A binder for this site on bacterial twitching motility protein PilT had to cover hydrophobic side chains interspersed with charged and polar ones, across a surface that ran from helices onto strands. Substitutions were tested stepwise in a 77-residue minibinder, each against the best design so far, termed the reference. All structures were computed, and every statement about binding is a prediction drawn from a modelled interface, not a measurement.

Target sequence: MNGNRYLLDTNAIIALLRGNQQVLQQLQTSEWLGISIISQLEFLSFSGLSENDREVFDQFLERVEVIGLDPSQGDLIELAIQLRQQSRLPLPDVIIAATAMHANAALITADQELQTIQALMVVAFVP

Starting binder: QEERDPYAVVQILLALAYYEYKREARKKGLSRKELKKEFRKKFEEMLEEIIKIVSKVGFSPEEIEAPMRKFIEEKLQ

The two are predicted to dock like this:
Amino acid sequence: MNGNRYLLDTNAIIALLRGNQQVLQQLQTSEWLGISIISQLEFLSFSGLSENDREVFDQFLERVEVIGLDPSQGDLIELAIQLRQQSRLPLPDVIIAATAMHANAALITADQELQTIQALMVVAFVP
Amino acid sequence: QEERDPYAVVQILLALAYYEYKREARKKGLSRKELKKEFRKKFEEMLEEIIKIVSKVGFSPEEIEAPMRKFIEEKLQ
Repeated sequence: MNGNRYLLDTNAIIALLRGNQQVLQQLQTSEWLGISIISQLEFLSFSGLSENDREVFDQFLERVEVIGLDPSQGDLIELAIQLRQQSRLPLPDVIIAATAMHANAALITADQELQTIQALMVVAFVP
Repeated sequence: QEERDPYAVVQILLALAYYEYKREARKKGLSRKELKKEFRKKFEEMLEEIIKIVSKVGFSPEEIEAPMRKFIEEKLQ
């Protein structure tokens, strides 16, 4: 186990804000929390957001790591390239998975296909 | 828009506040006892901020304060 370091993908963020107790327990026990910039973009683009969801998400963003992409991040980019070449995952999923691997964090996700990635640590939940 | 669990908002905000303080304490090298003392000092500011948020989502501050204080005491034992 990687010391309670968690990266939330987009469906985990949504589930958390909707009161999912499995995701909340991971948040409560975490020593490091992050999201990919891709998940921030996907969440804020989601048409089902209430004003309450947005306000709580803003508090979340103030406190967690948001990891973007930068050409100088050679290790992260190489991981993403390898995942893209080895799978048929959509590019957003590739970037999110590579971000979790690069951050030495378990990815919290409801997506079963991500659970098949060999080097990716996954904490699954039921949405 | 209906809320499924209005208490969940309080739980999320409190967990985030404590997460932030744990990371801050680790940066400063605070002991567990020092962390508790520092967090108690900032509690009233955090309470005010959380009350503003929960009031926007329809919760009465009076209904929320006791659970918030119970959570803080449990984390600070």

Initially, binder helix 1 made most of the contacts, through Gln11, Ile12, Leu13, Ala15, Leu16, Tyr19, Glu20 and Lys22. From helix 2, Ile53 lay against target Gln59, and Lys56 formed a salt bridge with target Glu55.

## Step 1: Q1S

Gln1, in the binder's N-terminal loop, made no persistent contact with PilT. In the Q1S variant, predicted recognition of the target was intact. Ser1 was equally unengaged, which probably explained the indifference, and the starting design remained the reference.

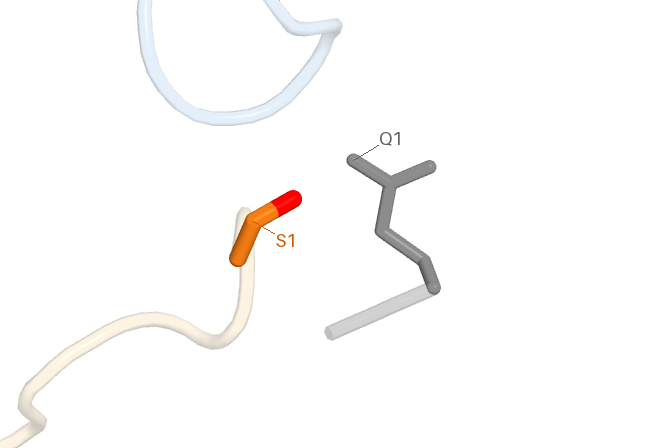
The Q1S swap, with the old side chain in gray and the new in orange; target residues, blue in close-ups, were too distant to be drawn. Dashes in these pictures mark polar contacts in a single prediction; some don't hold up in repeat predictions, and the text doesn't count them.

## Step 2: I12T

Ile12 of helix 1 rested against target Leu16 and Leu17. Introduced into the binder, I12T gave a predicted affinity that was severely compromised, and it was not kept. The variant could not be placed reliably on PilT. Threonine retains the branched shape but is smaller and carries a hydroxyl, presumably a poor match for leucines.

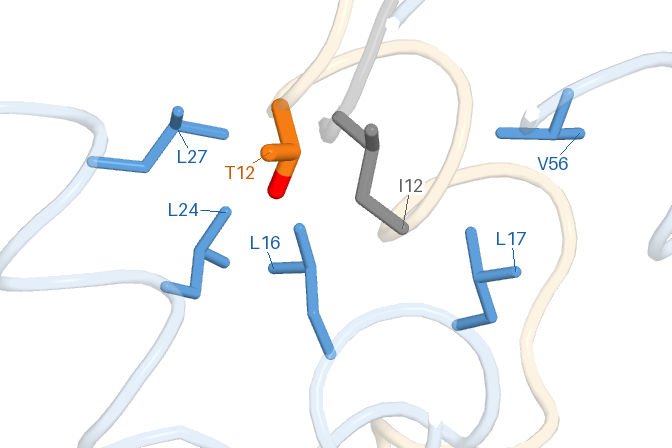
I12T laid onto the reference pose, with target Leu16, Leu17, Leu24, Leu27 and Val56.

## Step 3: R4K and A15G

Binder Arg4, in the loop, grazed target Arg18, while Ala15 of helix 1 contacted target Leu27. Together, R4K and A15G were expected to weaken binding, and neither was retained. No dependable bound structure emerged. Glycine removes a packing methyl group and tends to destabilize helices, a plausible cause, although the swaps were not separated.

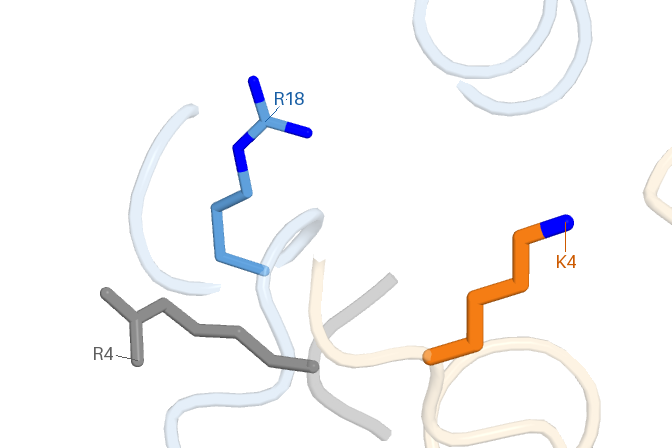
R4K beside target Arg18.

## Step 4: Y19Q

Tyr19 of helix 1 lay against target strand residues Trp32 and Leu33 and hydrogen-bonded to the Leu33 backbone. Consider Y19Q, which greatly worsened modelled binding and was discarded. Its binding mode was uncertain. Glutamine can form hydrogen bonds, but probably lacked the reach and broad packing face of the aromatic ring.

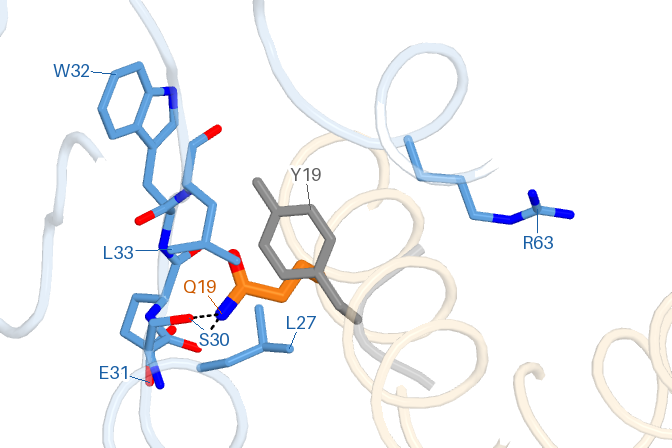
Y19Q with target Leu27, Ser30, Glu31, Trp32, Leu33 and Arg63.

## Step 5: Y19M and K22F

This step replaced binder Tyr19, the partner of target Trp32 and Leu33, along with binder Lys22, which hydrogen-bonded to the backbone of target Ser30. In the Y19M/K22F variant, predicted recognition was far poorer, and the reference stood. New contacts could not be assigned. Neither replacement side chain could donate the original hydrogen bond, which may have mattered, but their individual costs were unknown.

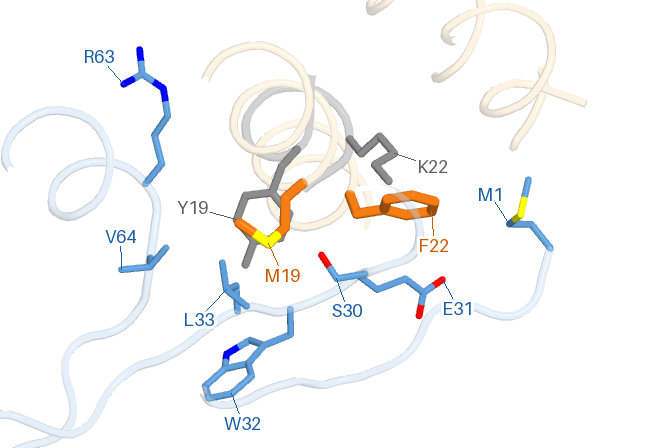
Y19M and K22F near target Ser30, Glu31, Trp32, Leu33 and Arg63.

## Step 6: I12P

Binder Ile12, which met target Leu16 and Leu17, was swapped for proline. Once introduced, I12P gave a much lower computed affinity and was dropped. The model offered no trustworthy pose. Like threonine, proline reduced the hydrophobic side chain, and its lack of a backbone NH may also have distorted helix 1.

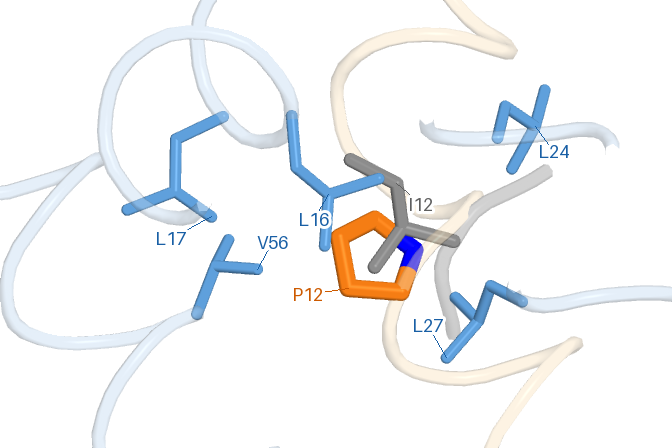
I12P laid onto the reference pose, among target Leu16, Leu17, Leu24, Leu27 and Val56.

## Step 7: Q11D and R23Q

In helix 1, Gln11 contacted target Leu24, and Arg23 brushed target Glu31, Trp32 and Glu65. Q11D with R23Q was expected to leave binding about as it was, so the reference was unchanged. Asp11 still met Leu24, and Gln23 hydrogen-bonded to the Glu31 backbone. Both polar replacements seemed tolerated, although opposing effects could have cancelled.

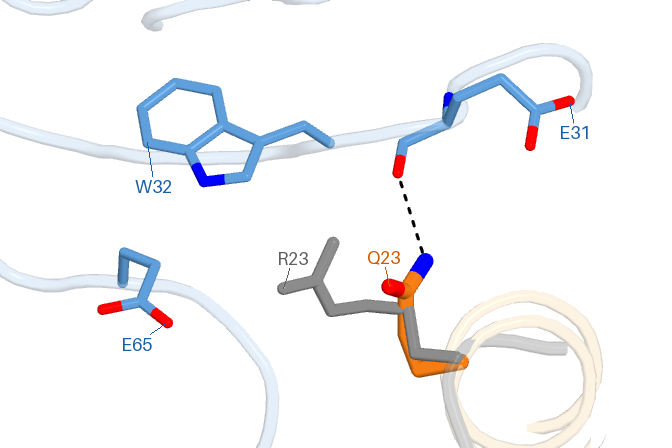
R23Q with target Glu31, Trp32 and Glu65.

## Step 8: R23F

Binder Arg23 had only marginal contact with target Glu31, Trp32 and Glu65. Consider R23F, which sharply worsened predicted binding and was set aside. No reliable complex was obtained, and the light original contacts did not explain so large a loss. A rigid, nonpolar ring may have suited these acidic surroundings less than arginine or glutamine did.

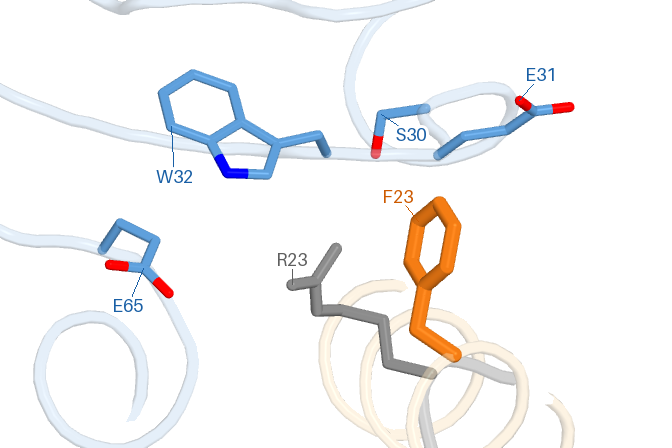
R23F laid onto the reference pose, beside target Ser30, Glu31, Trp32 and Glu65.

## Step 9: Q1S and R4L

In the binder's loop, Gln1 had no stable partner and Arg4 only skimmed target Arg18. In the Q1S/R4L variant, predicted recognition was better, and this design became the reference. Leu4 settled against target Asn52, while Ser1 lightly touched Arg18. Since Q1S alone had been neutral, R4L was the likelier source of the gain, perhaps by adding packing and removing a positive charge near the target's arginine.

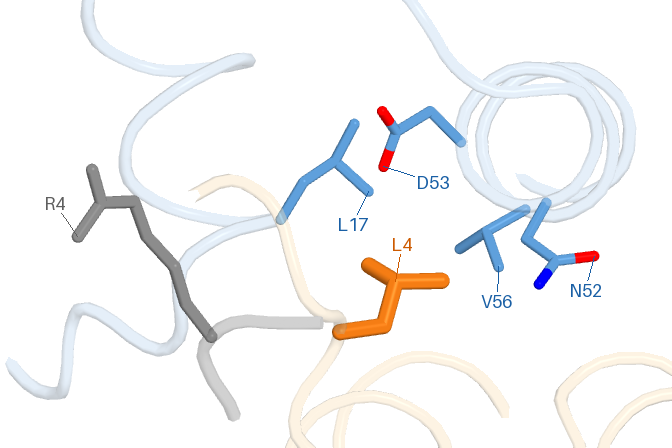
R4L with target Leu17, Asn52, Asp53 and Val56.

## Step 10: E2I

Glu2 of the binder's loop formed a salt bridge with target Arg18. Introduced into the reference, E2I gave a predicted affinity that was essentially conserved, and it was not adopted. Ile2 contacted target Leu17, Arg18, Phe43, Leu49 and Asp53, and its backbone hydrogen-bonded to Arg18. The new interactions apparently did no more than offset the lost ion pair.

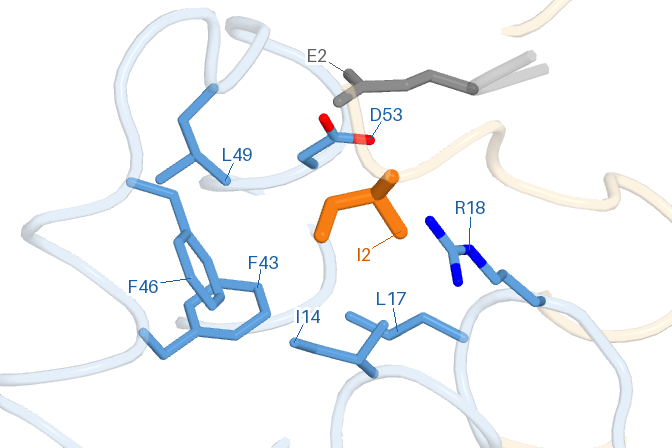
E2I among target Ile14, Leu17, Arg18, Phe43, Phe46, Leu49 and Asp53.

## Step 11: K22S

In the reference, Lys22 of helix 1 hydrogen-bonded to the target's Ser30 backbone and paired with its Glu31. K22S was expected to weaken binding and was not carried forward. Ser22 made no lasting contact, and binder Arg26 exchanged its salt bridge with Glu31 for a hydrogen bond to that residue's backbone. Serine, short and uncharged, was probably unable to hold this target loop.

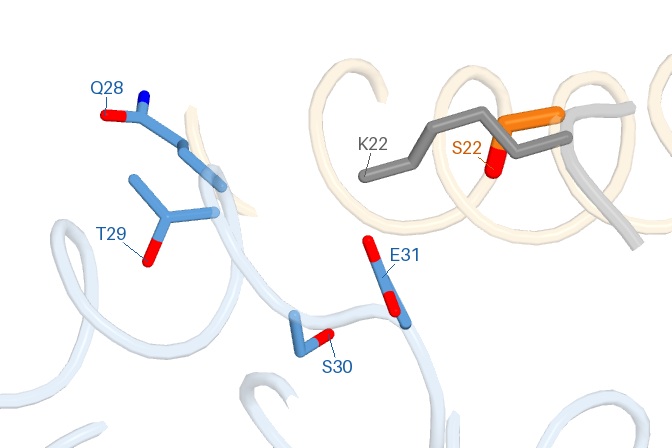
K22S near target Gln28, Thr29, Ser30 and Glu31.

## Step 12: K22L

The same binder lysine, linked to target Ser30 and Glu31, was next replaced by leucine. Consider K22L, which made modelled binding far worse and was rejected. Its position on PilT was unresolved. Leucine, like serine, lacked the ammonium group, and placing a nonpolar side chain against a polar loop may have added a further penalty.

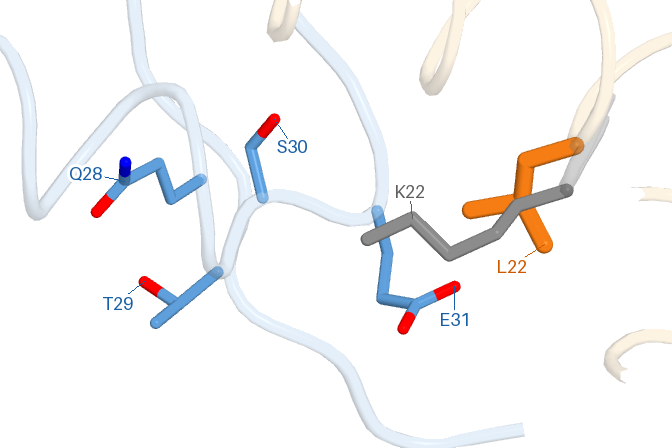
K22L laid onto the reference pose, with target Gln28, Thr29, Ser30 and Glu31.

## Step 13: Q11L and R26M

On helix 1, Gln11 lay against target Leu24 and Arg26 formed a salt bridge with target Glu31. In the Q11L/R26M variant, computed recognition was much poorer, and both swaps were discarded. The interface could not be modelled with confidence. Losing the charge near Glu31, the amide at binder position 11, or both could have been responsible.

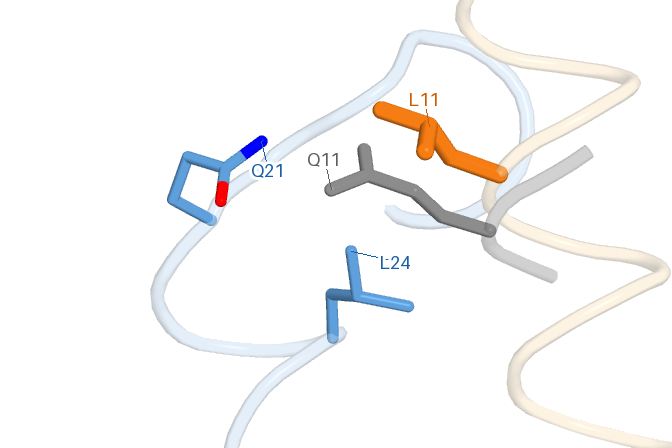
Q11L beside target Gln21 and Leu24.

## Step 14: V57M

Val57 of helix 2 contacted target Asn52. Introduced into the binder, V57M gave an improved predicted affinity and joined Q1S and R4L in the reference. Met57 retained the Asn52 contact and extended to target Glu55 and Val56. Its longer, flexible side chain probably covered surface on the target helix that valine could not reach.

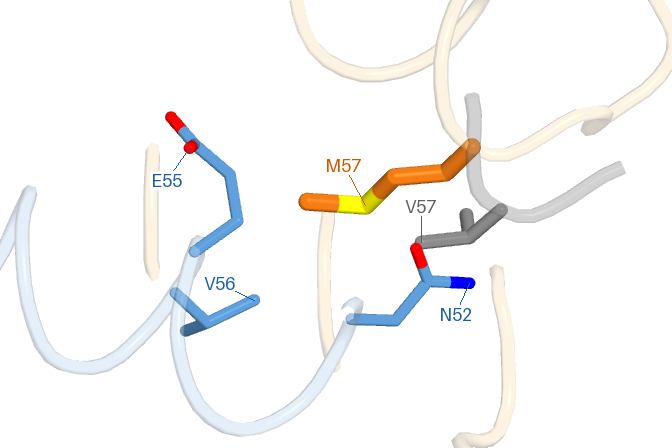
V57M with target Asn52, Glu55 and Val56.

## Step 15: S1L and M57K

Binder Ser1 now hydrogen-bonded to the backbone of target Gly48, and binder Met57 lay across target Asn52, Glu55 and Val56. S1L with M57K was expected to weaken binding greatly, leaving the reference in place. Leu1 contacted target Ile14, Phe43, Phe46, Leu49 and Asp53 and made a backbone-to-backbone hydrogen bond with Gly48, whereas Lys57 only grazed Asn52. Binder Leu4 and Leu16 also gained contacts with target Val56 and Arg63, respectively. Lost methionine packing may have outweighed these additions, but neither swap was tested alone.

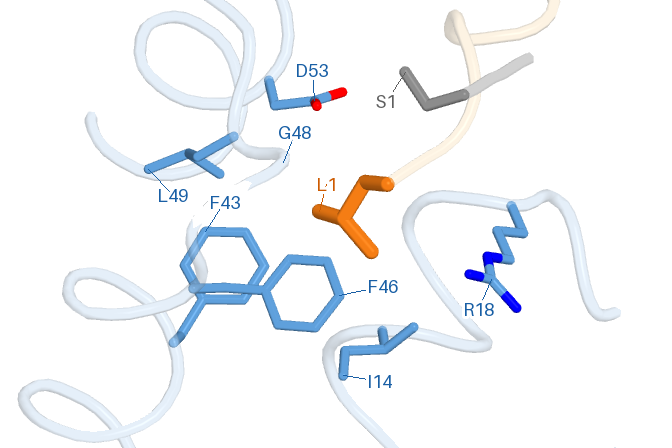
S1L among target Ile14, Arg18, Phe43, Phe46, Gly48, Leu49 and Asp53.

## Step 16: E3G

Glu3, in the binder's loop, had no consistent partner on PilT. Consider E3G, which tended to leave predicted binding alone and was not retained. Gly3 likewise made no stable contact, suggesting that this side chain contributed little to the interface.

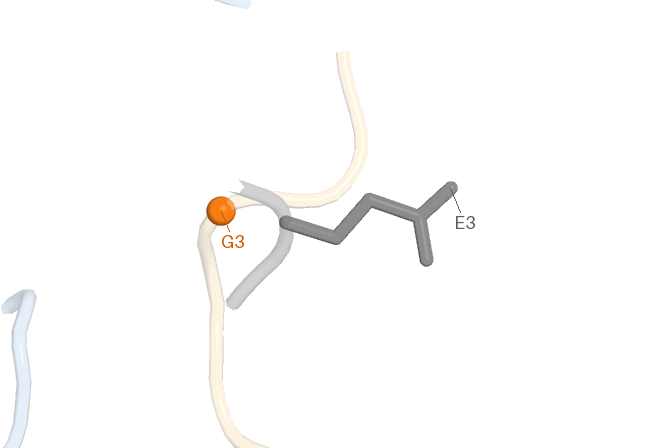
E3G, with no target residue near enough to be drawn.

## Step 17: E49I

Glu49 of binder helix 2 did not engage the target steadily. In the E49I variant, predicted recognition was better, and the swap entered the reference. Ile49 packed against target Gln59, while contacts were lost between binder Leu16 and target Leu27, binder Ile53 and target Gln59, and binder Met57 and target Glu55. Isoleucine may have suited the aliphatic portion of Gln59, but the contacts alone did not explain the net gain.

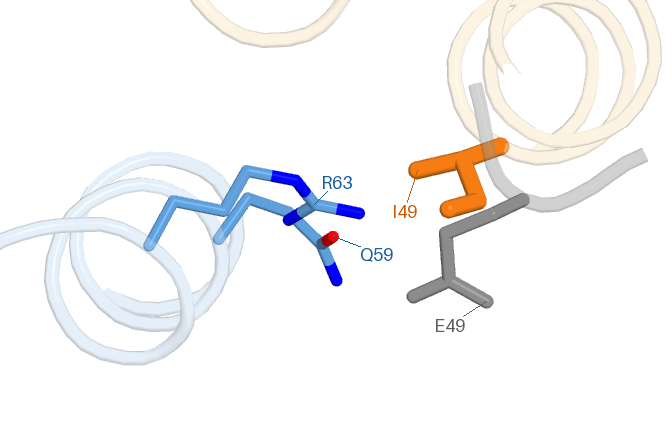
E49I beside target Gln59 and Arg63.

## Step 18: Q11Y

Gln11 of helix 1 now hydrogen-bonded to target Gln21 as well as contacting target Leu24. Introduced into the binder, Q11Y gave a compromised predicted affinity and was not kept. Tyr11 lost the hydrogen bond and scarcely met Leu24. Binder Leu4 gained contact with target Asp53, but binder Ile12 and Leu16 parted from target Val56 and Gln59, respectively. The ring may have fitted less well than a compact polar group, disturbing nearby packing.

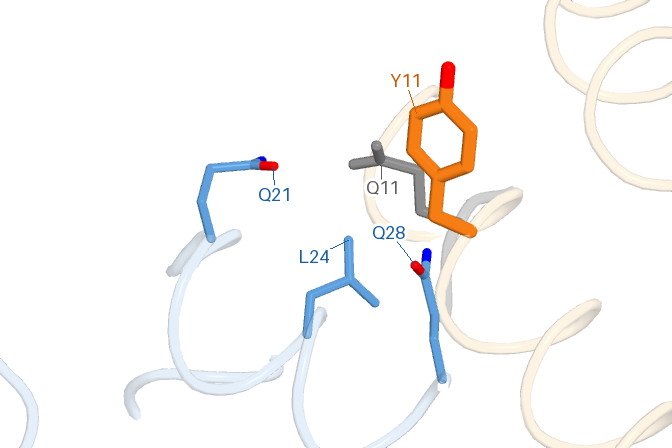
Q11Y with target Gln21, Leu24 and Gln28.

## Final design and site preferences

The best design was the reference established in step 17. It carried Q1S, R4L, E49I and V57M, had a confidently modelled interface, and was predicted to bind far better than the starting design.

Final binder: SEELDPYAVVQILLALAYYEYKREARKKGLSRKELKKEFRKKFEEMLEIIIKIVSKMGFSPEEIEAPMRKFIEEKLQ

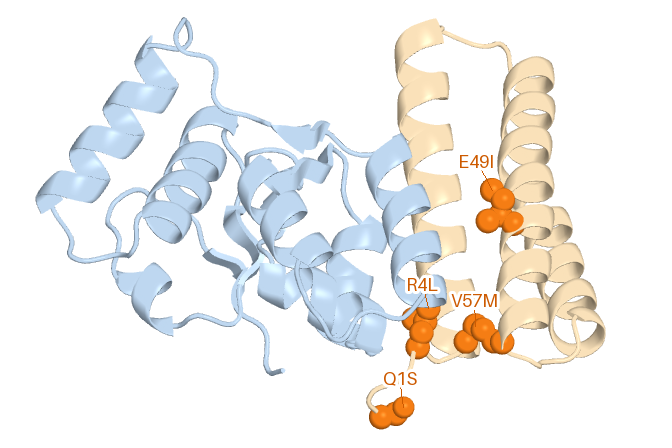
The final complex, with the target in pale blue, the binder in pale orange and the side chains that differed from the start as orange spheres.

The predictions favored a hydrophobic face on binder helix 1. Ile12 supplied a sizeable aliphatic side chain against target Leu16, Leu17 and Val56, and Tyr19 supplied a ring against target Trp32 and Leu33 plus a hydrogen bond to the Leu33 backbone. Binder Ala15, changed only in a pair, met target Leu27 and Gln28. Binder Val9, Leu13 and Leu16 completed this face but were never varied, nor were the salt bridges from binder Glu20 to target Arg63 and from binder Lys56 to target Glu51 and Glu55.

Along the border, the models favored polar binder residues: lysine at 22 for the target's Ser30 backbone, arginine or possibly glutamine at 23 near target Glu31, and a compact polar side chain at 11 near target Gln21. Predicted gains came with nonpolar side chains outside helix 1, namely Leu4 and Met57 around target Asn52 and Ile49 against target Gln59.

The predictions disfavored threonine or proline at binder position 12, removal of the ring at 19, loss of the lysine at 22, and bulky hydrophobic groups along the polar border. Extra hydrophobic contacts at binder positions 1 and 2 brought no predicted gain in the variants tried. Overall, the models favored an intact helix 1 face with polar edges, supported by nonpolar packing from positions 4, 49 and 57.